Binding the Helix-Turn-Helix Domain of a Paenibacillus sonchi Protein: Worked Questions on an Antibody Interface

The surface covered here is formed by helices and the short loop R49-I50-P51. It has three characters. F37, V44, I48, I59 and L63 are greasy; R47, R49 and K65 are positive; D40, D54 and E62 are negative. H58 lies among them. The target is the helix-turn-helix conjugative transposon-like domain-containing protein from Paenibacillus sonchi. The binder is an antibody Fv: VH mostly covers R47 to P51, D54 and H58, while VL reaches from F37 and D40 across to E62 and K65. Every structure and every verdict on binding below is computed; none comes from an experiment.

Target sequence: METKNDTAAITDREFVELLHAAKQQQPEAILKIIGLFQEDIEAVSQRIRIPREDAVSHIVTELLKTHHE

Starting design, the first parent: VH: QVQLVQSGAEVKKPGASVKVSCKASGYTFTSQNMHWVRQAPGQGLEWMGETDGDGSETTYNEKFKGKATMTRDTSTSTAYMELSSLRSEDTAVYYCTILVRSPFALGYWGQGTLVTVSS VL: DIVMTQTPLSLSVTPGQPASISCRSSQSVLLTRLITLLEWYLQKPGQSPKLLIYKVSNRFSGVPDRFSGSGSGTDFTLKISRVEAEDVGVYYCFQNNQPPLTFGQGTKLEIK

Here is the predicted structure of the unmutated complex.
Amino acid sequence: METKNDTAAITDREFVELLHAAKQQQPEAILKIIGLFQEDIEAVSQRIRIPREDAVSHIVTELLKTHHE
Amino acid sequence: QVQLVQSGAEVKKPGASVKVSCKASGYTFTSQNMHWVRQAPGQGLEWMGETDGDGSETTYNEKFKGKATMTRDTSTSTAYMELSSLRSEDTAVYYCTILVRSPFALGYWGQGTLVTVSS
Amino acid sequence: DIVMTQTPLSLSVTPGQPASISCRSSQSVLLTRLITLLEWYLQKPGQSPKLLIYKVSNRFSGVPDRFSGSGSGTDFTLKISRVEAEDVGVYYCFQNNQPPLTFGQGTKLEIK
Repeated sequence: METKNDTAAITDREFVELLHAAKQQQPEAILKIIGLFQEDIEAVSQRIRIPREDAVSHIVTELLKTHHE
Repeated sequence: QVQLVQSGAEVKKPGASVKVSCKASGYTFTSQNMHWVRQAPGQGLEWMGETDGDGSETTYNEKFKGKATMTRDTSTSTAYMELSSLRSEDTAVYYCTILVRSPFALGYWGQGTLVTVSS
Repeated sequence: DIVMTQTPLSLSVTPGQPASISCRSSQSVLLTRLITLLEWYLQKPGQSPKLLIYKVSNRFSGVPDRFSGSGSGTDFTLKISRVEAEDVGVYYCFQNNQPPLTFGQGTKLEIK
């Protein structure tokens, strides 16, 4: 598998594929999104007081909009 | 179908208290946050506070701390807001409304409860 | 507290013409680098408020596509491309970003 150190580990295409896998509830993709966006996920889940899983879903949805999917 | 049905209009004297109910149906009551919003006659909307779906945490607008108390009964799927020490400026329509997880907004509203405070 | 300022406070529009309502916040309403919880509501006479737009630009279910939202930072806009008689009422912007959650003052839309 690839290495994920500094900005060299993932292409835009690979990132979009990760987002789609997370939207399809694939556990490895979800865990990776959580690792990359933990502060954003915590901000959403604390403000709206929802489970982290629902916050992840909304973060993935917004990221897909910015990557034109 | 999500529905919020509020208790009927109330007429109160200054110094009294009132408890407005909001009966929820059509969704899992503990899964959505309940908010309360007021609207004085001829005026705009004002947020009063919110309670978590399971009732574990309530955040009040500082303006209403000590005036409003928000509670819930999960066994009857009913939220309550009590207003104490009523004054004429508490005359308003009071709405309950649900923050829905998608779209993260106040998607469903009760019909409103008019509380009139007059001497 | 975040103050939401709407302009204009009253708007009179000929049917079929566009309308634009501005909402300015006293500070940023960015919840995260990805999400801004800025919403628009319509309250028709004698009715409860109804959600139109959430997260700046997303139409809620059943809202006609003549309604659109835009903006970022502190400046937000609701546009109606062709005003219809059923659009009369008071429009409110709302920040759902940090307590106390706050509405704008409202913009009354009337048919000229």

Residues are numbered sequentially along each chain, not by an antibody scheme. Each design changes the parent, which is the best design so far.

VH N33 in CDR-H1 hydrogen-bonds to the backbone of target I48, and VH D52 in CDR-H2 packs on R49 and forms a salt bridge with it. The mutations are VH N33->R and VH D52->N. Is this variant a poorer binder of the target than the parent?

Prediction: Yes, a poorer binder. The parent stays. The model finds no trustworthy placement for either new side chain, so their contacts can't be read. A likely problem is charge: R33 brings a positive group towards a patch that already holds R47 and R49.

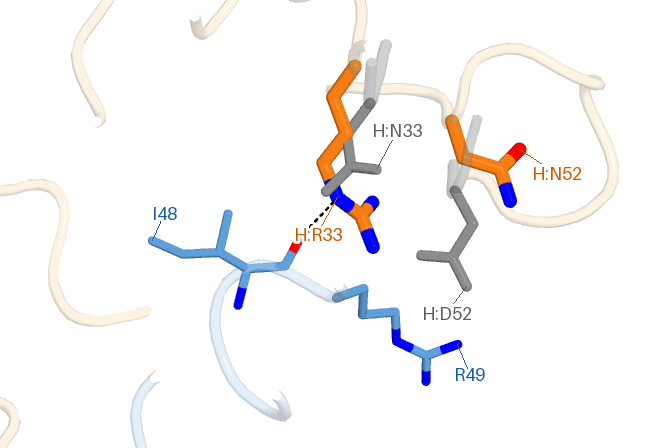
Close-up of VH N33->R and D52->N near target I48 and R49, with the old side chains in gray, the new ones in orange and the target's residues in blue. Here and below, any dashes link polar atoms that lie close in one sampled model; only those that persist from model to model count as bonds in the text.

VL L34 in CDR-L1 packs on target F37 and L63; VL L101 in CDR-L3 packs on R47. The mutations are VL L34->S and VL L101->S. True or false: they would cost the binder some of its binding to the target.

Prediction: False; binding is about the same, and the parent stays. S34 still packs on L63 but gives up F37, while S101 hydrogen-bonds to R47. VL I35 gains H58 and I59, but VH N33 loses its bond to the I48 backbone and VL K55 its salt bridge with E62. Gains and losses probably offset each other.

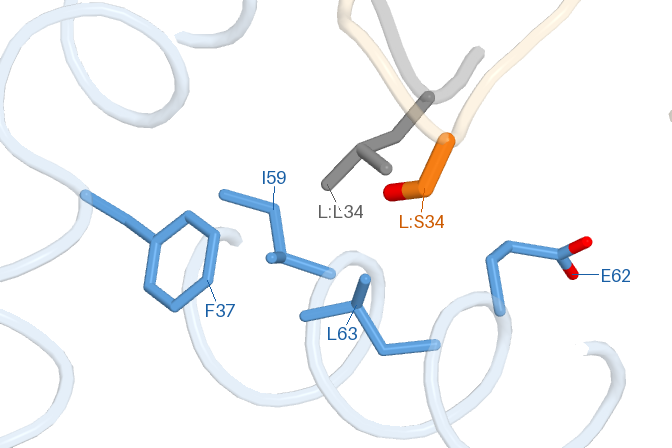
Close-up of VL L34->S near target F37, I59, E62 and L63.

VL N58 in CDR-L2 hydrogen-bonds to target K65. VL N96 in CDR-L3 hydrogen-bonds to R47 through both its side chain and its backbone. The mutations are VL N58->E and VL N96->Y. Do they make this binder a weaker binder of the target?

Prediction: No, binding is roughly unchanged, so the parent is kept. E58 forms a salt bridge with K65, as opposite charges allow. Y96 packs on I48 instead of bonding to R47. Around them, VH E50 trades its salt bridge with R47 for one with R49, and VH L99 loses I48. The new charge pair may be paying for contacts lost elsewhere.

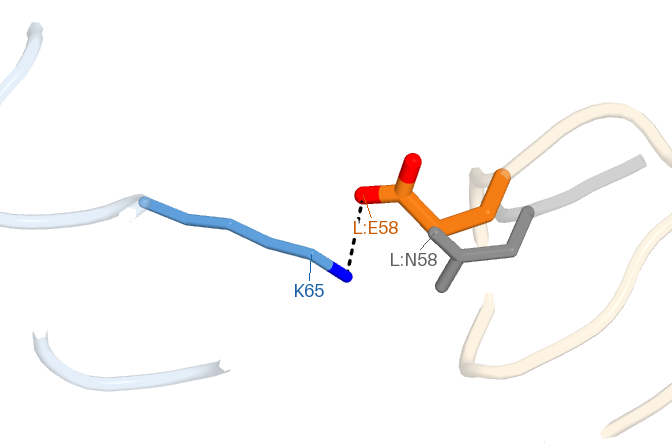
Close-up of VL N58->E near target K65.

VH S102 in CDR-H3 makes only slight contact with target H58, and VL L34 again packs on F37 and L63. The mutations are VH S102->N and VL L34->R. Is this variant a poorer binder than the parent?

Prediction: No, an approximately equivalent binder; the parent stands. R34 packs on F37 and D40 and forms a salt bridge with D40. However, the neighboring VL R33 loses its own salt bridge with D40. One arginine seems to have replaced the other at the same acid, which would explain the lack of net gain. N102 touches H58, T61 and E62 only lightly.

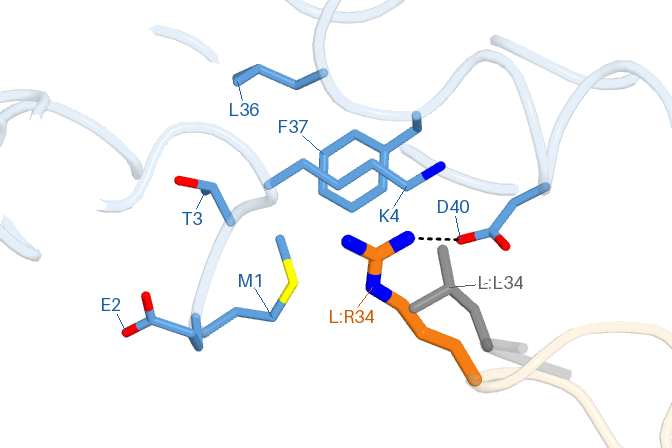
Close-up of VL L34->R near target F37 and D40, with the old binder laid onto the new pose.

The same two leucines return: VL L34, packed on target F37 and L63, and VL L101, packed on R47. The mutations this time are VL L34->G and VL L101->I. True or false: they would cost the binder some of its binding.

Prediction: True; binding is lost, and the parent stays. Neither new residue is placed reliably. Glycine has no side chain to fill the space beside F37 and L63, which is the likelier weakness, though the pair was tested only together.

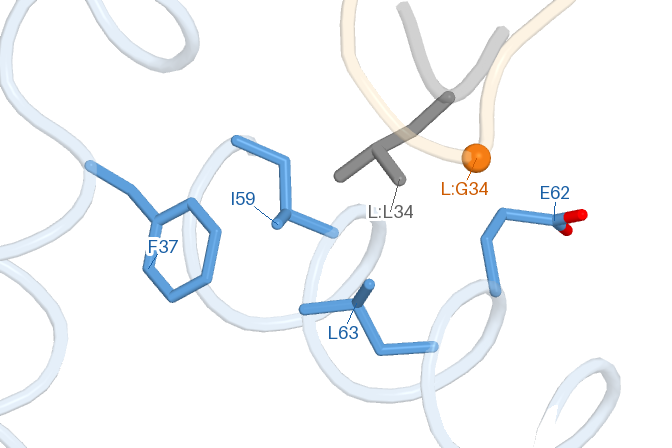
Close-up of VL L34->G near target F37, I59, E62 and L63.

VH F104 in CDR-H3 packs on target V44, I48, I50 and H58. VL P99 in CDR-L3 has no steady contact with the target. The mutations are VH F104->I and VL P99->W. Do they make this binder a weaker binder of the target?

Prediction: No, a stronger one. Both mutations carry forward into the new parent. I104 keeps I48, I50 and H58 but gives up V44. W99 packs on R47 and R49, and VL I35 also gains H58. The broad aromatic ring of W99 probably adds useful surface over the arginines, but the two changes aren't separated.

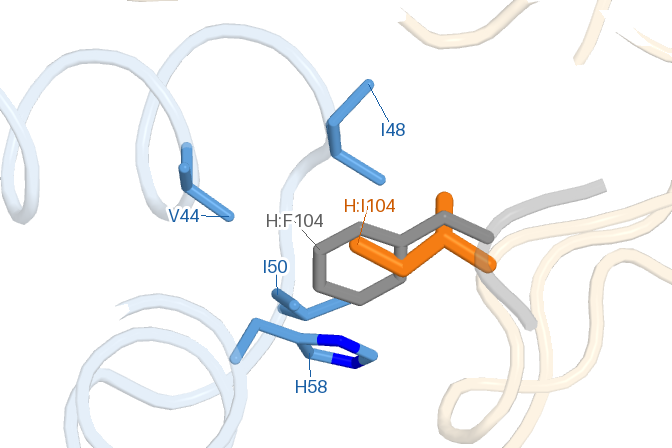
Close-up of VH F104->I near target V44, I48, I50 and H58.

In the new parent, VH D52 packs on target R49 and forms a salt bridge with it, and VL W99 packs on R47 and R49. The mutations are VH D52->Q and VL W99->D. Is this variant a poorer binder than the parent?

Prediction: Yes, a poorer binder; the parent is unchanged. Q52 still packs on R49 without the salt bridge, and D99 forms a salt bridge with R47. Yet VH E50 loses its salt bridge with R47, and VH N33 and E57 lose contacts too. The new acid may simply take over an arginine that E50 already served, while the aromatic surface disappears.

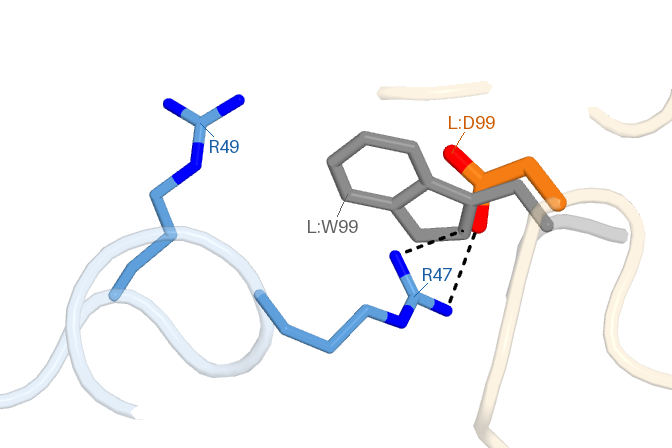
Close-up of VL W99->D near target R47 and R49.

VL L31 in CDR-L1 packs on target V44, R47 and I48, while VL N97 in CDR-L3 only brushes R47. The mutations are VL L31->S and VL N97->G. True or false: they would cost the binder some of its binding to the target.

Prediction: True; binding is lost, and the parent stays. S31 makes only faint contact with A43, V44 and R47, and G97 touches R47 as lightly as N97 did. Serine is smaller and more polar than leucine, so the loss of greasy packing at position 31 is the likelier cause.

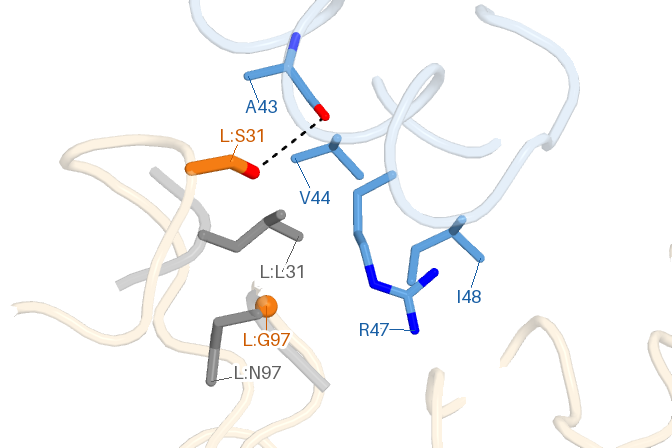
Close-up of VL L31->S and N97->G near target A43, V44, R47 and I48.

VH I104 packs on target I48, I50 and H58; VL L34 packs on F37, I59 and L63. The mutations are VH I104->D and VL L34->R. Do they make this binder a weaker binder of the target?

Prediction: Yes, much weaker, and the parent is retained. No reliable pose emerges for either residue. Since L34->R was tolerated in an earlier pair, suspicion falls on D104, which puts a charge where isoleucine had greasy neighbors.

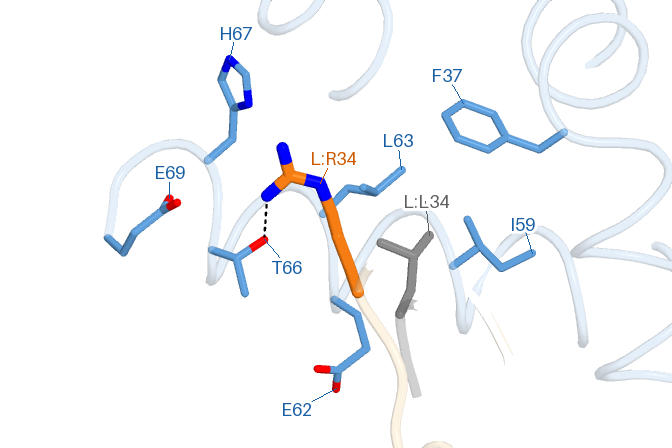
Close-up of VL L34->R near target F37, I59, E62 and L63.

VL T32 in CDR-L1 packs on target D40, and VL W99 packs on R47 and R49. The mutations are VL T32->D and VL W99->S. Is this variant a poorer binder than the parent?

Prediction: Yes, a far poorer one; the parent stays. The new residues have no dependable placement. Aspartate at 32 would set a negative charge near D40, which is also negative, and serine lacks tryptophan's large aromatic surface. Either could contribute.

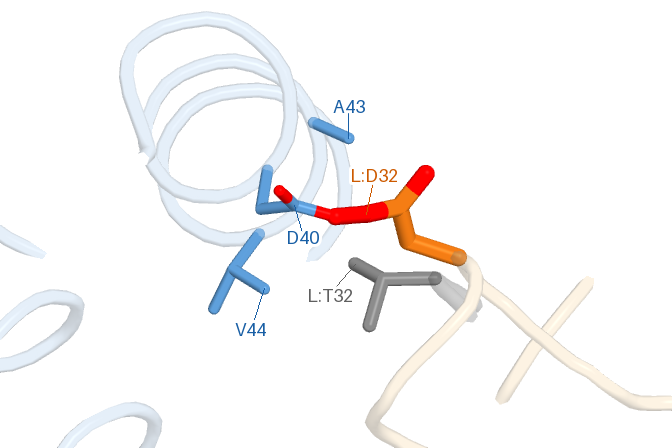
Close-up of VL T32->D near target D40, A43 and V44.

VH I104 packs on target I48, I50 and H58. VL K55 in CDR-L2 hydrogen-bonds to and packs on H58, and forms a salt bridge with E62. The mutations are VH I104->R and VL K55->Q. True or false: they would cost the binder some of its binding.

Prediction: True; a large part of it is lost, and the parent remains. Neither side chain is confidently placed. R104 is long and charged in a mostly greasy spot, and Q55 has no charge to pair with E62, so both changes are plausible culprits.

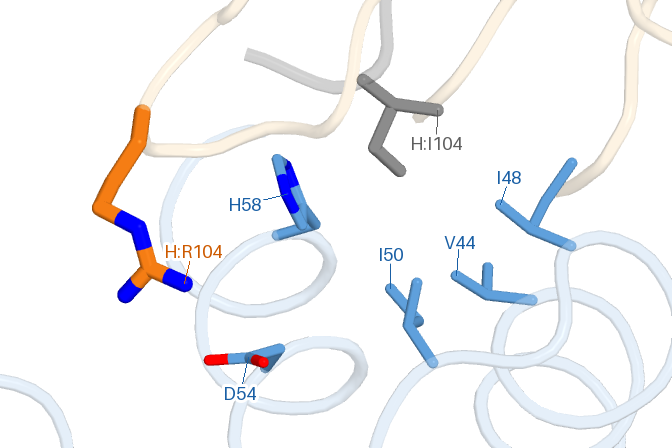
Close-up of VH I104->R near target V44, I48, I50, D54 and H58, with the variant laid onto the earlier design's pose.

VH D52 packs on target R49 and holds a salt bridge with it; VL N97 barely reaches R47. The mutations are VH D52->S and VL N97->A. Do they make this binder a weaker binder of the target?

Prediction: No, a stronger one, and both mutations join the parent. S52 still packs on R49 but without the salt bridge, while A97 makes a backbone hydrogen bond to R47. One hydrogen bond gained for one salt bridge lost doesn't clearly explain the improvement.

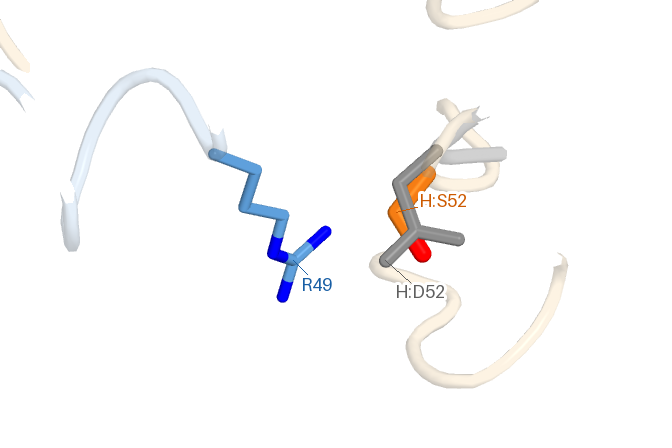
Close-up of VH D52->S near target R49.

VH P103 in CDR-H3 grazes target H58, and VL N58 grazes K65. The mutations are VH P103->I and VL N58->D. Is this variant a poorer binder than the parent?

Prediction: No, a better binder; both mutations are carried forward. I103 still only grazes H58. D58 forms a salt bridge with K65, although it also sits near E62, which has the same charge. VH N33 loses a hydrogen bond to the R49 backbone. The opposite charge facing K65 may help, but E58 made the same bridge earlier without a net gain, so the credit stays open.

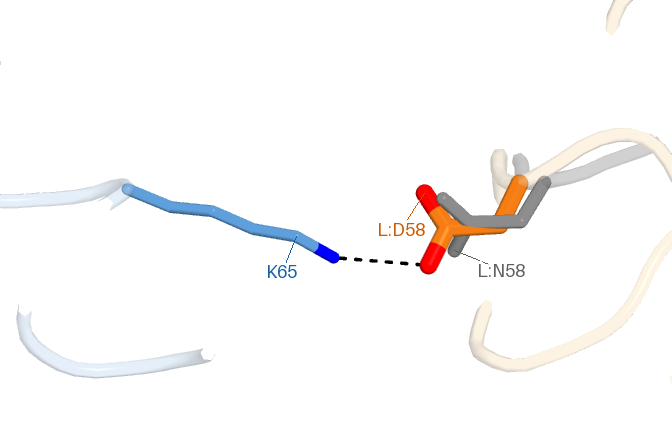
Close-up of VL N58->D near target K65.

VL T32 packs on target D40, and VL L34 packs on F37, I59 and L63. The mutations are VL T32->P and VL L34->Q. True or false: they would cost the binder some of its binding to the target.

Prediction: False; it gains binding, and both mutations enter the parent. P32 packs on D40 and A43. Q34 hydrogen-bonds to D40 and packs on D40, I59 and L63, losing F37. VL I35 gains V44 and H58, while VL R33 no longer packs on D40. Glutamine is polar enough to bond with D40 yet long enough to keep greasy contacts, a likely advantage, though proline's share is unknown.

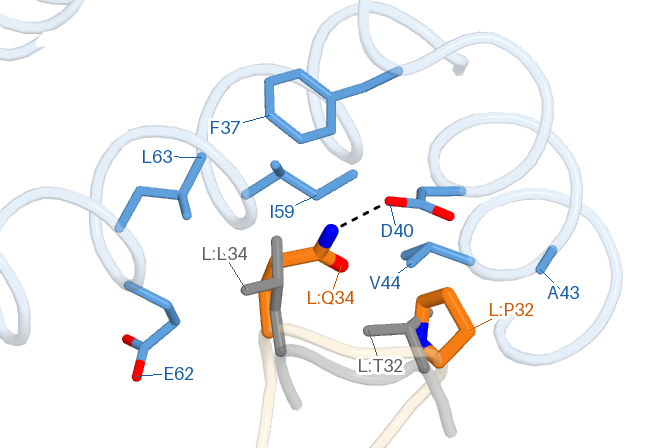
Close-up of VL L34->Q and T32->P near target F37, D40, A43, V44, I59, E62 and L63.

VH L99 in CDR-H3 packs on target I48; VL D58 forms a salt bridge with K65 while lying close to E62. The mutations are VH L99->K and VL D58->T. Do they make this binder a weaker binder of the target?

Prediction: Yes, much weaker, so the parent stays. Neither replacement is placed with confidence. Lysine swaps a greasy side chain for a charged one beside I48, a probable cause, but threonine also removes the charge facing K65.

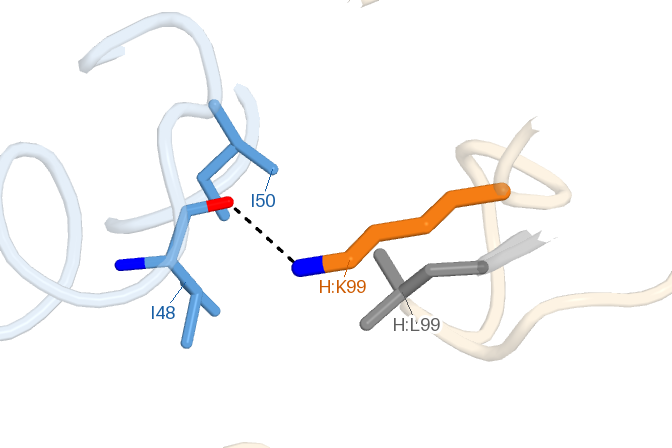
Close-up of VH L99->K near target I48 and I50.

VH E50 in CDR-H2 forms a salt bridge with target R47. VL K55 hydrogen-bonds to H58, packs on H58 and E62, and forms a salt bridge with E62. The mutations are VH E50->Q and VL K55->Y. Is this variant a poorer binder than the parent?

Prediction: Yes, a far poorer one; the parent is kept. Q50 only skims R49. Y55 keeps the hydrogen bond to H58 and the packing on H58 and E62, but not the salt bridge. Both mutations remove a charge that had an opposite partner, which probably matters more than the contacts that survive.

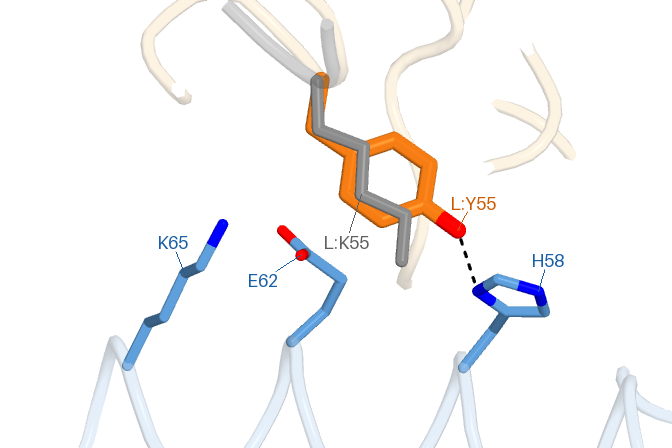
Close-up of VL K55->Y near target H58, E62 and K65.

VH T58 in CDR-H2 lightly touches target R49, and VH L99 packs on I48. The mutations are VH T58->N and VH L99->V. True or false: they would cost the binder some of its binding.

Prediction: True; much of it is lost, and the parent stays. N58 touches R49 as lightly as before, but V99 has no steady target contact. VL Q34 also loses its contacts with D40. Valine is shorter than leucine and may not reach I48, although T58->N can't be cleared.

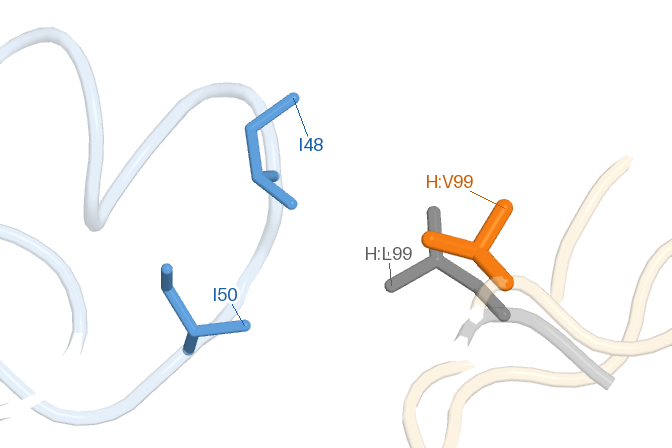
Close-up of VH L99->V near target I48 and I50.

VH S102 grazes target H58, and VL D58 pairs with K65 near the like-charged E62. The mutations are VH S102->R and VL D58->G. Do they make this binder a weaker binder of the target?

Prediction: No, binding is about the same, and the parent remains. R102 still only grazes H58, and G58 has no steady contact. VH R101 stops packing on D54 and VL K55 on E62. Removing D58 ends both its attraction to K65 and its likely repulsion from E62, which may be why the loss costs little.

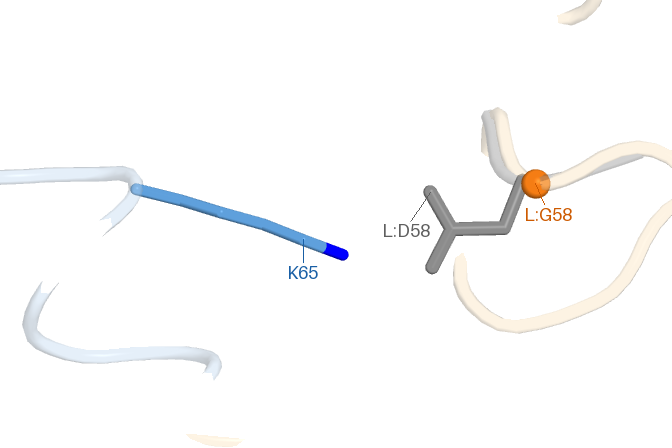
Close-up of VL D58->G near target K65.

The best design is therefore the last parent. It differs from the start by VH D52->S, P103->I and F104->I, and by VL T32->P, L34->Q, N58->D, N97->A and P99->W. It is predicted to bind far better than the starting design, with a confidently modelled interface.

Final design: VH: QVQLVQSGAEVKKPGASVKVSCKASGYTFTSQNMHWVRQAPGQGLEWMGETSGDGSETTYNEKFKGKATMTRDTSTSTAYMELSSLRSEDTAVYYCTILVRSIIALGYWGQGTLVTVSS VL: DIVMTQTPLSLSVTPGQPASISCRSSQSVLLPRQITLLEWYLQKPGQSPKLLIYKVSDRFSGVPDRFSGSGSGTDFTLKISRVEAEDVGVYYCFQNAQWPLTFGQGTKLEIK

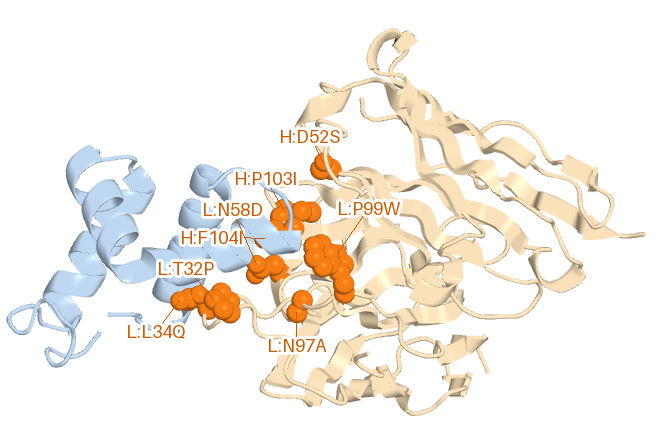
The whole final complex, with the target in pale blue, the binder in pale orange and the side chains that differ from the start as orange spheres.

What does this target want from a binder? The predictions favor greasy side chains against I48 and its neighbors. VH L99 looks demanding: lysine and valine there both came with large predicted losses. VH 104 accepts isoleucine, while designs with aspartate or arginine fared far worse. VL L31 also appears to need its bulk.

Around the charged residues, the predictions favor keeping VH E50 opposite R47 and VL K55 opposite E62. Designs that neutralized them did badly, though never one at a time. At VL 99, tryptophan over R47 and R49 came with a gain, and replacing it with aspartate or serine came with losses. A salt bridge is not always worth keeping, however: VH 52 took serine in an improved design, although asparagine and glutamine appeared in poorer ones.

Near D40, VL 34 is adaptable. Glutamine was in an improved design, and serine and arginine were tolerated in some pairs, but glycine appeared in a poorer one. VL 32 accepts proline, whereas aspartate beside D40 looks unwise. VL 58 seems less critical, since glycine there left predicted binding about the same. VH R101, which pairs with D54, and VH E57, which pairs with R49, were never changed, so their importance is inferred from contacts alone.

The things to avoid are charges in the greasy patch around I48, extra positive charge near R47 and R49, and negative charge near D40. Because the mutations were made in pairs, these lessons are leanings, not proofs.